User: The target is an HTH domain-containing protein from Candidatus Aenigmatarchaeota archaeon, and the binder is an antibody Fv.
Target sequence: MKNNFRERILELLKSRPDGLTILDISIQLRANRNTITKYIYELSGAGVINQRRIGVAKLCSLSKYARRDK
Starting VH and VL, the first template: VH: EVKLQESGPSLVKPSQTLSLTCSVTGDSFSAKAWSWIRQFPGNRLEYMGFVLTKTFINYNPSLKSRISITRDTSKNQYYLDLNSVTTEDTAVYYCANHRLQYWGQGTTVTVSS VL: DIELTQSPATLSVTPGNSVSISCRASQSLLDDDGKIRLFWYQQKSHESPRLLIKYASTLESGIPSRFSGSGSGTDFTLSINSVETEDLAVYFCQQGLILPATFGGGTKLEIK

The two are predicted to dock like this:
């Protein structure tokens, strides 16, 4: 079942190494933006997601440390 | 305040599996990633891996064939299993959060006949 | 793996004097978010490591201001101004840019 947003966010970001905004993530997961924001802040605090600015956008992506390509 | 505490046997025989438990208090266990690190005689530190979810786990490639890190959210615990140990696995084993800010006190594991 | 080379291996110092410990990385530790993933730890005898400096230069909460970190790219320094007897410890640098995290070999600070 699915209210495991942490796993869904991580899987989505794994497929998008270039990153997504919180709005993009909420749209793709069909979830409330505040809910996604909460999880993004938790995962960022845990060090598994980085947020970076590219122009005017703030993109969320897996940290290199959390996403070890083999 | 986050507190981590390692537990498990202090003596393991060669070829057996080393199994340790870390108990976490004072934090949102389920929302965080949790790590194992070991320190050999002579001070060398080696990062072993971390667990975030049942399916989001990463290991040091040097240990990948022997290591398993798992978690039990209902107990606020996560675990280390290291298979086929040798005397070279004798070390102090630490649990820590993913960012390595908060460390347990460490538990010494000796691998000896 | 990213190699971290610390120097010197041992320092001996009289209380009140200042010391510097060097850490050199085999590649840049600058991450995509602009943060430098280099950390410094203090480990006293029979204790676990204690985080001192994060992101190369940011002092961790609760750490005395006589500790400071500097550097960029691949060359980093931990400085202890006016060393105190309680600073007797081994000091480690650590990179958190690429898994596995790796640590320097340590620098033992001895107090005369």
């Amino acid at each position: 079942m699915k209210n495991n947003f942490r796993e869904r966010i991580l899987e989505l970001l794994k497929s998008r190494p270039d990153g997504l905004t919180i709005l993009d993530i909420s749209i793709q997961l069909r979830a409330n933006r505040n809910t996604i924001t909460k999880y993004i802040y938790e995962l960022s605090g845990a060090g598994v997601i980085n947020q970076r600015r590219i122009g005017v956008a703030k993109l969320c992506s897996l940290s290199k440390y959390a996403r070890r390509d083999k | 305040e986050v507190k981590l505490q390692e537990s498990g046997p202090s003596l393991v025989k060669p070829s057996q599996t080393l199994s340790l438990t870390c108990s976490v208090t004072g934090d949102s266990f389920s929302a965080k990633a949790w790590s194992w690190i070991r320190q050999f005689p002579g001070n060398r530190l080696e990062y072993m891996g971390f667990v975030l979810t049942k399916t989001f786990i990463n290991y040091n490639p040097s240990l990948k064939s022997r290591i398993s890190i798992t978690r039990d959210t209902s107990k606020n615990q996560y675990y280390l299993d290291l298979n086929s140990v040798t005397t070279e696995d004798t070390a102090v084993y630490y649990c820590a959060n993913h960012r390595l800010q908060y460390w347990g006190q460490g538990t010494t594991v000796t691998v000896s006949s | 793996d990213i190699e971290l080379t610390q120097s010197p291996a041992t320092l001996s110092v009289t209380p009140g004097n200042s010391v510097s410990i060097s850490c050199r990385a085999s590649q840049s530790l600058l991450d995509d978010d602009g943060k430098i993933r280099l950390f410094w730890y203090q480990q006293k005898s029979h204790e676990s490591p204690r985080l001192l400096i994060k992101y190369a230069s940011t002092l961790e909460s609760g750490i005395p201001s006589r500790f400071s970190g500097s550097g960029s790219g691949t060359d980093f320094t931990l400085s202890i101004n006016s060393v105190e007897t309680e600073d007797l410890a081994v000091y480690f640098c650590q990179q958190g840019l690429i898994l596995p995290a790796t640590f320097g070999g340590g620098t033992k600070l001895e107090i005369k």
Structures and outcomes here are all computed, not measured: each effect is read from how a structure prediction model scores one interface against another. Binder residues carry VH or VL and are numbered sequentially along each chain; the others belong to the target.

User: First step, in CDR-H2: VH F50K + VH L52E. F50 packs against A66, and L52 against L10 and V48. After these mutations, is the predicted binding going down?

Reply: Yes, it is predicted to go down, so the template stays. The model gives no reliable pose, so no new contacts can be read. A likely reason is that both mutations put charge where nonpolar side chains had met nonpolar residues.

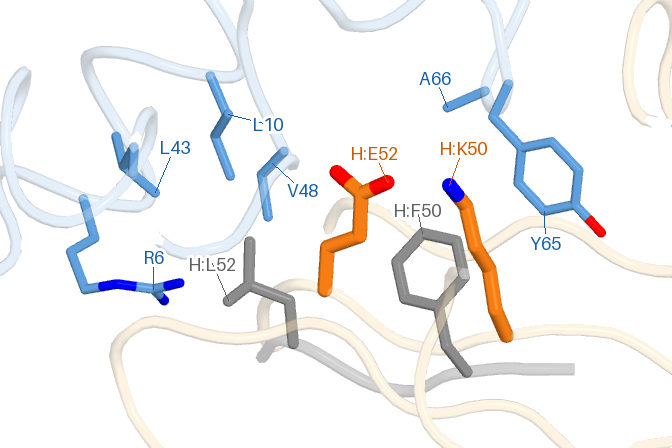
VH F50K + VH L52E near L10, V48, Y65 and A66, with the old side chains gray, the new ones orange and the target's residues blue. Each close-up shows one of several predicted models, with close polar atoms joined by dashes; some don't hold up in repeat predictions, and the text doesn't count them.

User: Next step: VH L52R + VL D32N + VL L97F. L52 covers L10 and V48. In the light chain, D32 (CDR-L1) lightly touches R52 and K64, and L97 (CDR-L3) lightly touches K64 and Y65. Does this strengthen or weaken the complex?

Reply: It weakens it, by prediction, and the template is unchanged. Again the modelled pose is too uncertain to show replacement contacts. Arginine's charge probably suits the L10 and V48 surface poorly, but the three mutations can't be separated.

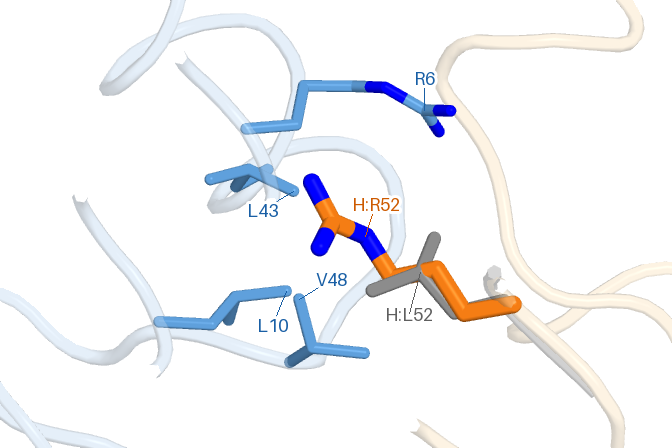
VH L52R laid onto the earlier design's pose, with R6, L10, L43 and V48.

User: If you tried VH F56H + VL D32E + VL A101V, what outcome for binding would you anticipate? F56, in CDR-H2, packs on L10, L62 and A66; D32 grazes R52 and K64; A101, in CDR-L3, rests on Y65.

Reply: A decline is predicted, and the template holds. No dependable pose comes out, so the contacts don't explain it. One plausible cost is histidine's greater polarity beside L10 and L62.

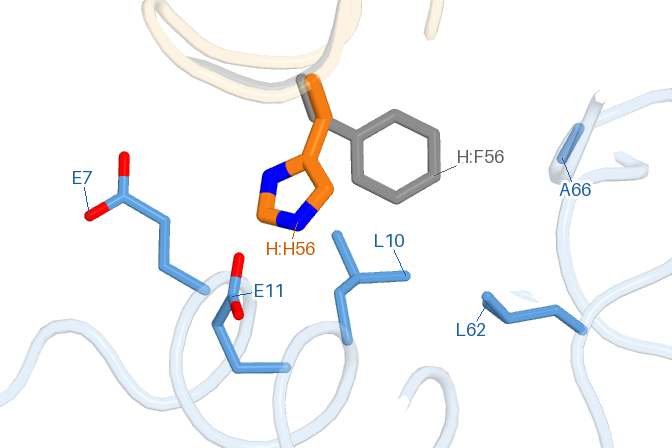
VH F56H laid onto the earlier design's pose, with L10, L62 and A66 among the target residues.

User: What's the verdict on VH F50L + VH H98N? F50 packs on A66, while H98, in CDR-H3, packs on G47 and Y65.

Reply: Unfavourable, with weaker predicted binding; the template remains. The pose is not trustworthy enough to list new contacts. Both mutations remove an aromatic ring, which may cost packing, though neither was tested separately.

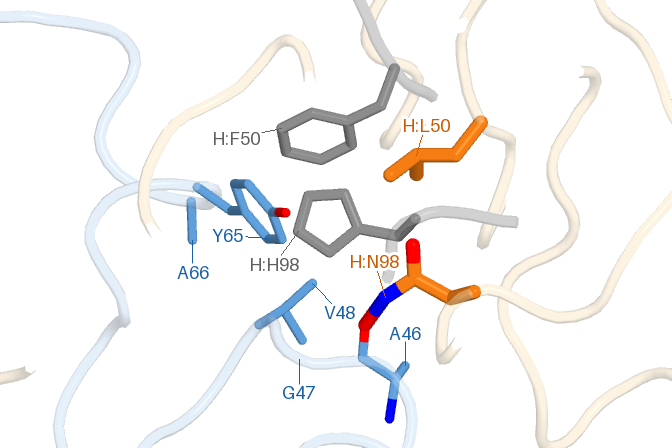
VH F50L + VH H98N near G47, V48, Y65 and A66.

User: Now VH L52A + VL D31E. L52 packs on L10 and V48; D31, in CDR-L1, hydrogen-bonds to N50. Does predicted binding go down?

Reply: No, it is predicted to go up, and this pair joins the template. A52 now only skims V48, but E31 keeps the bond to N50, packs on K64 and hydrogen-bonds to its backbone. Nearby, VH K32 packs on A46 and VH T53 on R6. Glutamate's extra length plausibly helps it reach K64, though the pair shares the credit.

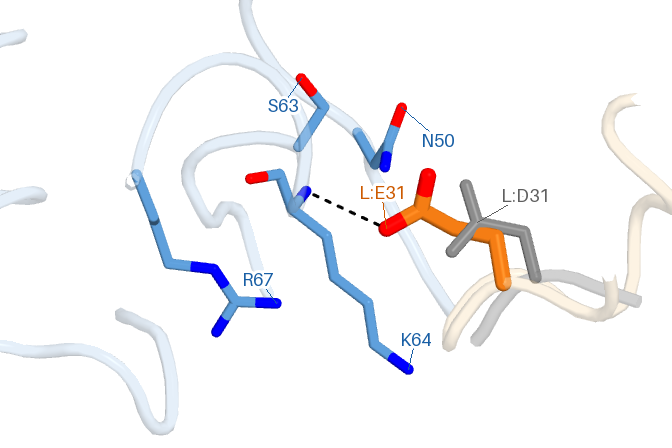
VL D31E near N50, S63, K64 and R67.

User: On this template, does VH F56L + VH Y59F + VL L97F strengthen or weaken the complex? F56 covers L10, L62 and A66; Y59, also in CDR-H2, has no steady target contact; L97 packs on K64 and pairs backbone to backbone with Y65.

Reply: It weakens it, according to the model, so the template stays. L56 keeps only L10, F59 still touches nothing steadily, and F97 keeps K64 but loses the backbone pairing. VL D32 gains R52, while contacts from VH K32, F50 and T53 to A46, Y65 and R6 disappear. Leucine's smaller, non-aromatic side chain may cover less of the nonpolar patch.

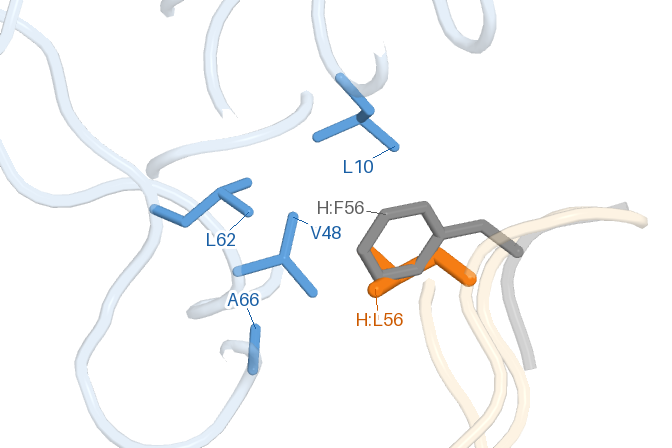
VH F56L near L10, V48, L62 and A66.

User: What would you anticipate for VH F56L + VL D32G? F56 has the same three contacts, and D32 now forms salt bridges with K64 and R67.

Reply: A decline, by prediction; the template is kept. L56 retains all three contacts here, but G32 only brushes R52. VH T55 gains a hydrogen bond to E11, while VH K32, Y47 and T53 lose contacts with A46, Y65 and R6. Glycine has no charge to replace the lost salt bridges, a likely part of the cost.

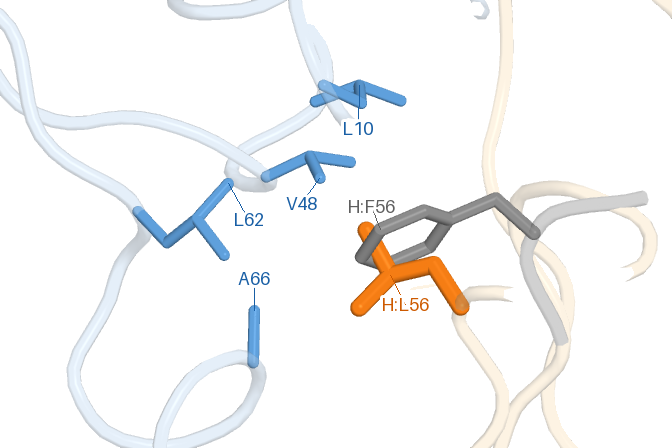
VH F56L, from the step with VL D32G, near L10, V48, L62 and A66.

User: What's the verdict on VH F56L + VH I57L + VL D33F? F56 packs on L10, L62 and A66, I57 makes no steady contact, and D33, in CDR-L1, packs on N50.

Reply: Unfavourable, with much weaker predicted binding. The template doesn't change. There is no credible pose from which to explain the drop; replacing a small, charged aspartate with a bulky nonpolar ring is one possible cause.

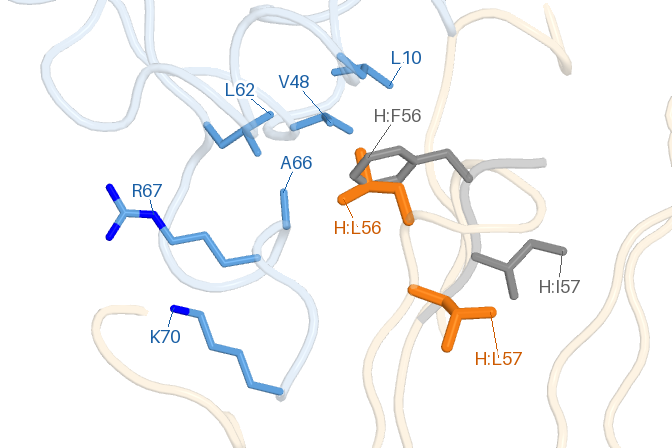
VH F56L + VH I57L near L10, V48, L62 and A66.

User: A single mutation next: VH T53A, in CDR-H2, where T53 packs on R6 and E7. Is predicted binding going down?

Reply: No, it is expected to go up, and T53A enters the template. A53 still packs on R6 and E7. Around it, the backbones of VH K32 and K54 gain hydrogen bonds to R6 and E7, and VH A52 packs on V48. The smaller side chain may let the loop settle more closely.

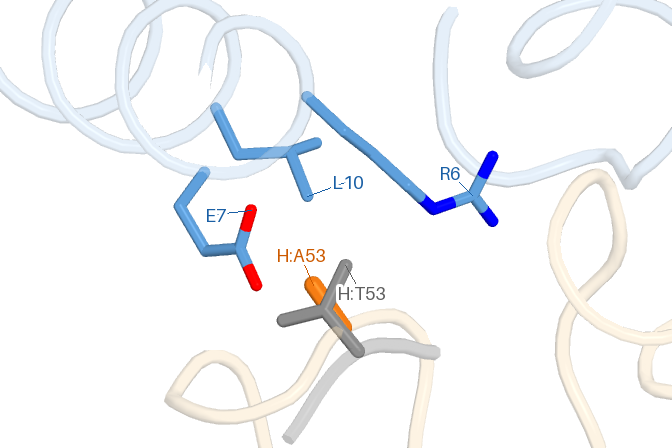
VH T53A near R6, E7 and L10.

User: Another single mutation: VL D33S. D33 packs on N50. Does it strengthen or weaken the complex?

Reply: It weakens it greatly, by prediction, so the template stands. The model offers no firm pose, and the contacts can't say why. Serine is also small but uncharged, so the lost negative charge may matter.

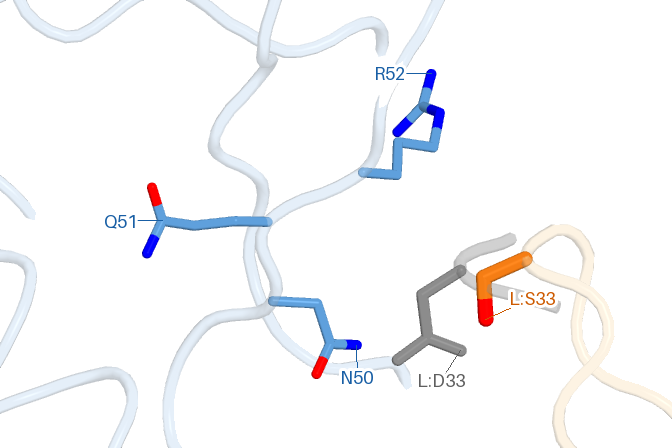
VL D33S near N50, Q51 and R52.

User: If you tried VH K32G + VH N58Q + VL D32N, what would you anticipate? K32 (CDR-H1) packs on A46 and its backbone bonds to R6; the N58 side chain (CDR-H2) bonds to the backbone of A66; D32 lightly touches R52 and K64.

Reply: An improvement is predicted, and all three mutations become part of the template. G32 keeps the backbone bond but drops A46. Q58 keeps its bond to A66 and also packs on R68, while N32 packs on R52. VL E31 loses its bond to the K64 backbone. Glutamine's extra length probably helps it reach R68, but no single mutation can claim the gain.

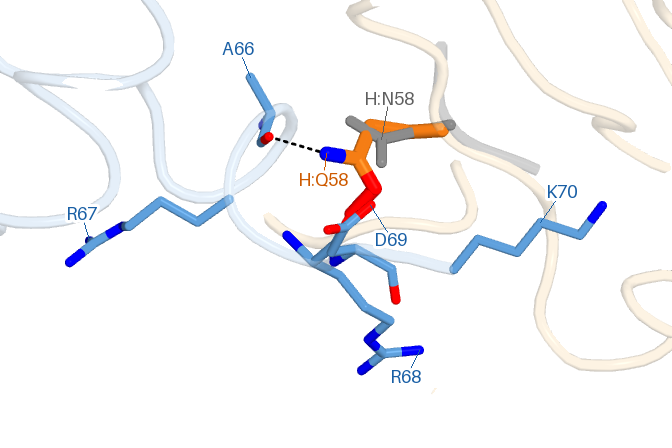
VH N58Q near A66, R67 and R68.

User: What's the verdict on VH S30Y + VH F50L? The backbone of S30, in CDR-H1, bonds to R6, and F50 packs on A66.

Reply: Unfavourable, with much weaker predicted binding; the template stays. Y30 keeps the backbone bond and packs on K2, R6 and Y39, yet L50 only grazes Y65. VH A52 loses V48, and VH Q58 loses its bond to A66. The smaller leucine may fill the A66 side less well, and Y30's added contacts don't make up for it.

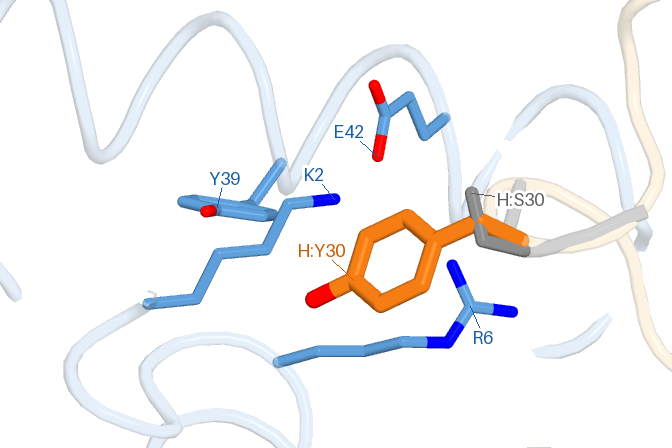
VH S30Y near K2, R6, Y39 and E42.

User: Now VH A53H + VL L97E. A53 packs on R6 and E7, and L97 pairs backbone to backbone with Y65. Does predicted binding go down?

Reply: Yes, it is predicted to go down a long way, and the template is untouched. The pose is too doubtful to show what replaces those contacts. Histidine's bulk in place of alanine is a plausible problem, but L97E may contribute.

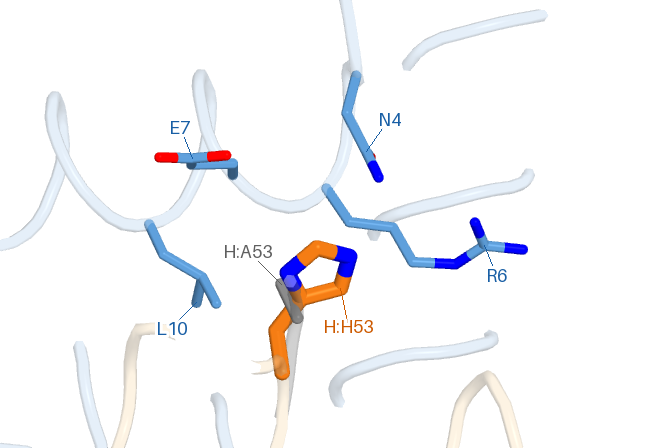
VH A53H near N4, R6, E7 and L10.

User: Does VH A53L + VH T55N + VL D33E strengthen or weaken the complex? A53 packs on R6 and E7; T55, in CDR-H2, packs on E7 and bonds to it through backbone and side chain; D33 packs on N50.

Reply: It weakens it severely in the model's ranking, so the template is retained. With no settled pose, the contacts leave the cause open. L53 and E33 are both larger than the residues they replace, so crowding is possible.

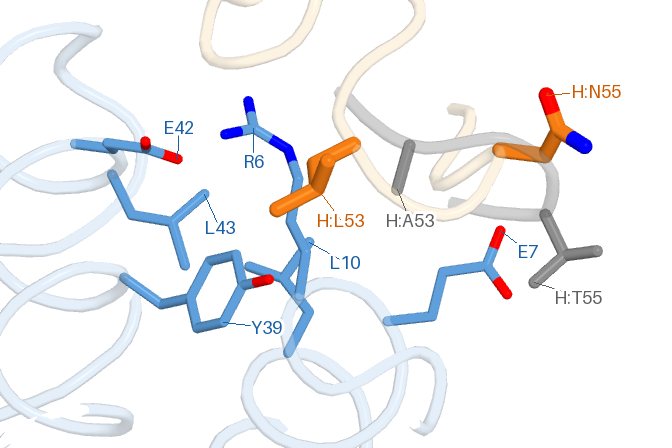
VH A53L + VH T55N laid onto the earlier design's pose, with R6, E7 and L10 among the target residues.

User: What would you anticipate for VH I57L + VL D33W? I57 has no steady contact, and D33 packs on N50.

Reply: A large decline in predicted binding; the template is unchanged. L57 still makes no steady contact, and W33 packs on R52 instead of N50. Contacts from VH A53 to R6, VH R99 to G47 and VL E31 to K64 are lost. Tryptophan's bulk may disturb the surrounding fit.

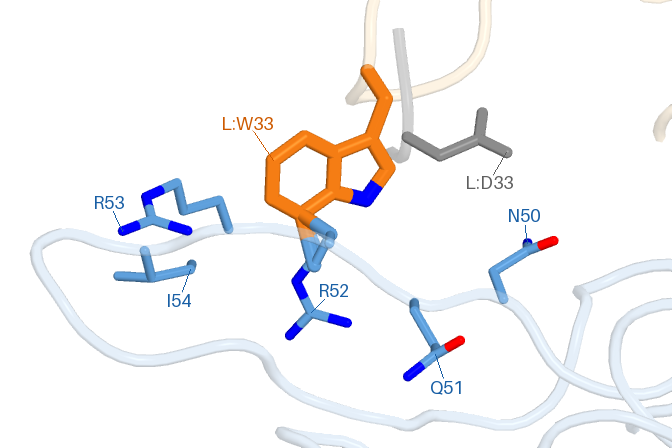
VL D33W near N50, Q51 and R52.

User: What's the verdict on VH G32K + VH A53T + VL E31D? G32's backbone bonds to R6, A53 packs on R6 and E7, and E31 packs on K64.

Reply: Unfavourable, with far weaker predicted binding, so the template remains. K32 packs on A46 but loses the bond to R6. T53 keeps its packing and adds a hydrogen bond to E7. D31 bonds to N50 but no longer packs on K64, perhaps because it is shorter. VL I98 gains K64, and VH A52 loses V48. These mixed changes don't fully explain so large a drop.

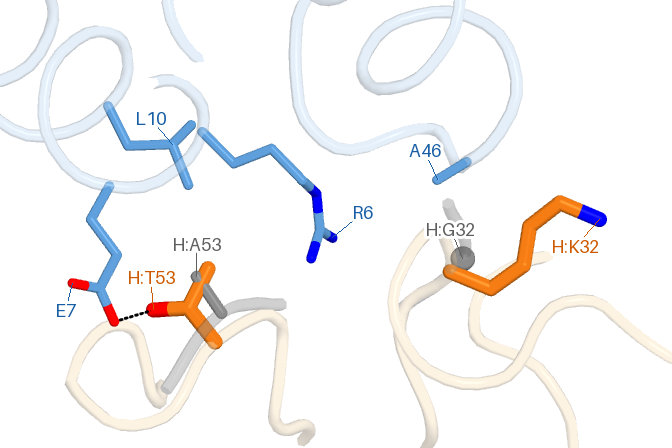
VH G32K + VH A53T near R6, E7, L10 and A46.

User: Next, VH R99V + VL L99F. R99, in CDR-H3, bonds through its side chain to the backbones of S44 and G45 and packs on A46 and G47. L99, in CDR-L3, packs on Y65. Is predicted binding going down?

Reply: No, it is predicted to go up, and both mutations are carried forward. V99 makes only faint contacts, while F99 packs on Y65 and R67 and pairs with K64 through the backbone. VH F56 adds K14 and V48, and the H98 backbone bonds to Y65. In exchange, VH Y47 loses Y65, A53 loses R6, and Q58 loses its bond to A66. The broader aromatic ring of F99 may account for its added packing, but the mutations weren't separated.

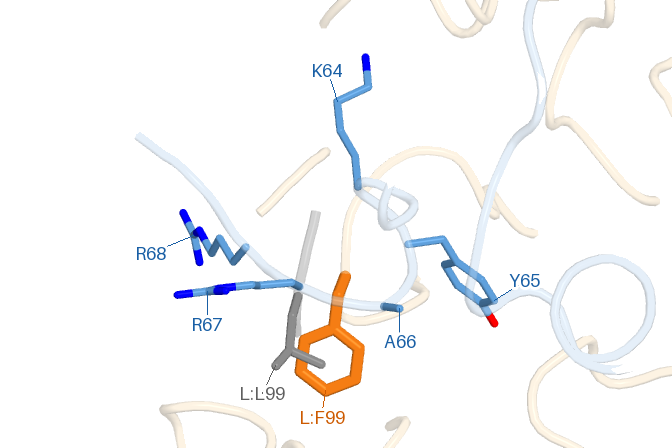
VL L99F near K64, Y65, A66 and R67.

User: Which design is the overall best?

Reply: The template after that last step, predicted to bind far better than the start. It carries VH K32G, L52A, T53A, N58Q and R99V, with VL D31E, D32N and L99F.
Final VH and VL: VH: EVKLQESGPSLVKPSQTLSLTCSVTGDSFSAGAWSWIRQFPGNRLEYMGFVAAKTFIQYNPSLKSRISITRDTSKNQYYLDLNSVTTEDTAVYYCANHVLQYWGQGTTVTVSS VL: DIELTQSPATLSVTPGNSVSISCRASQSLLENDGKIRLFWYQQKSHESPRLLIKYASTLESGIPSRFSGSGSGTDFTLSINSVETEDLAVYFCQQGLIFPATFGGGTKLEIK

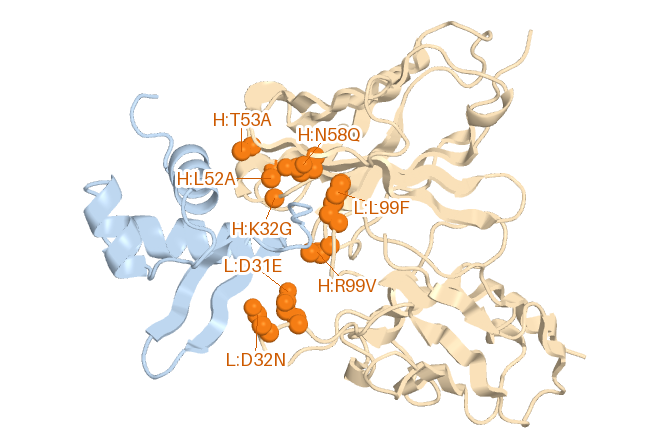
The whole final complex, target pale blue and binder pale orange, with the side chains that differ from the start as orange spheres.

User: So what does this target want from a binder?

Reply: The predictions favor a large aromatic at VH 56, over the nonpolar patch of L10, V48, L62 and A66; leucine and histidine there came only in losing combinations. Phenylalanine at VH 50 also looks worth keeping beside A66, though it was never tested alone. VH 52 favors small and neutral over charged, and VH 53 favors alanine: T53A gained by itself, while larger residues there lost in company. Together with G32, these small residues sit in loops whose backbones bond to R6 and E7, and T55 adds a side-chain bond to E7.

On the light chain, the predictions favor glutamate at VL 31, which bonds to N50 and forms a salt bridge with K64, and phenylalanine at VL 99, against Y65 and R67. Keep aspartate at VL 33: serine alone was costly, and every larger replacement lost in combination. Keep H98 in VH for its contacts with G47 and Y65, and leucine at VL 97 for K64 and Y65, with less certainty, since their replacements were never isolated. Above all, avoid charge against the L10 and V48 patch and bulk at VH 53.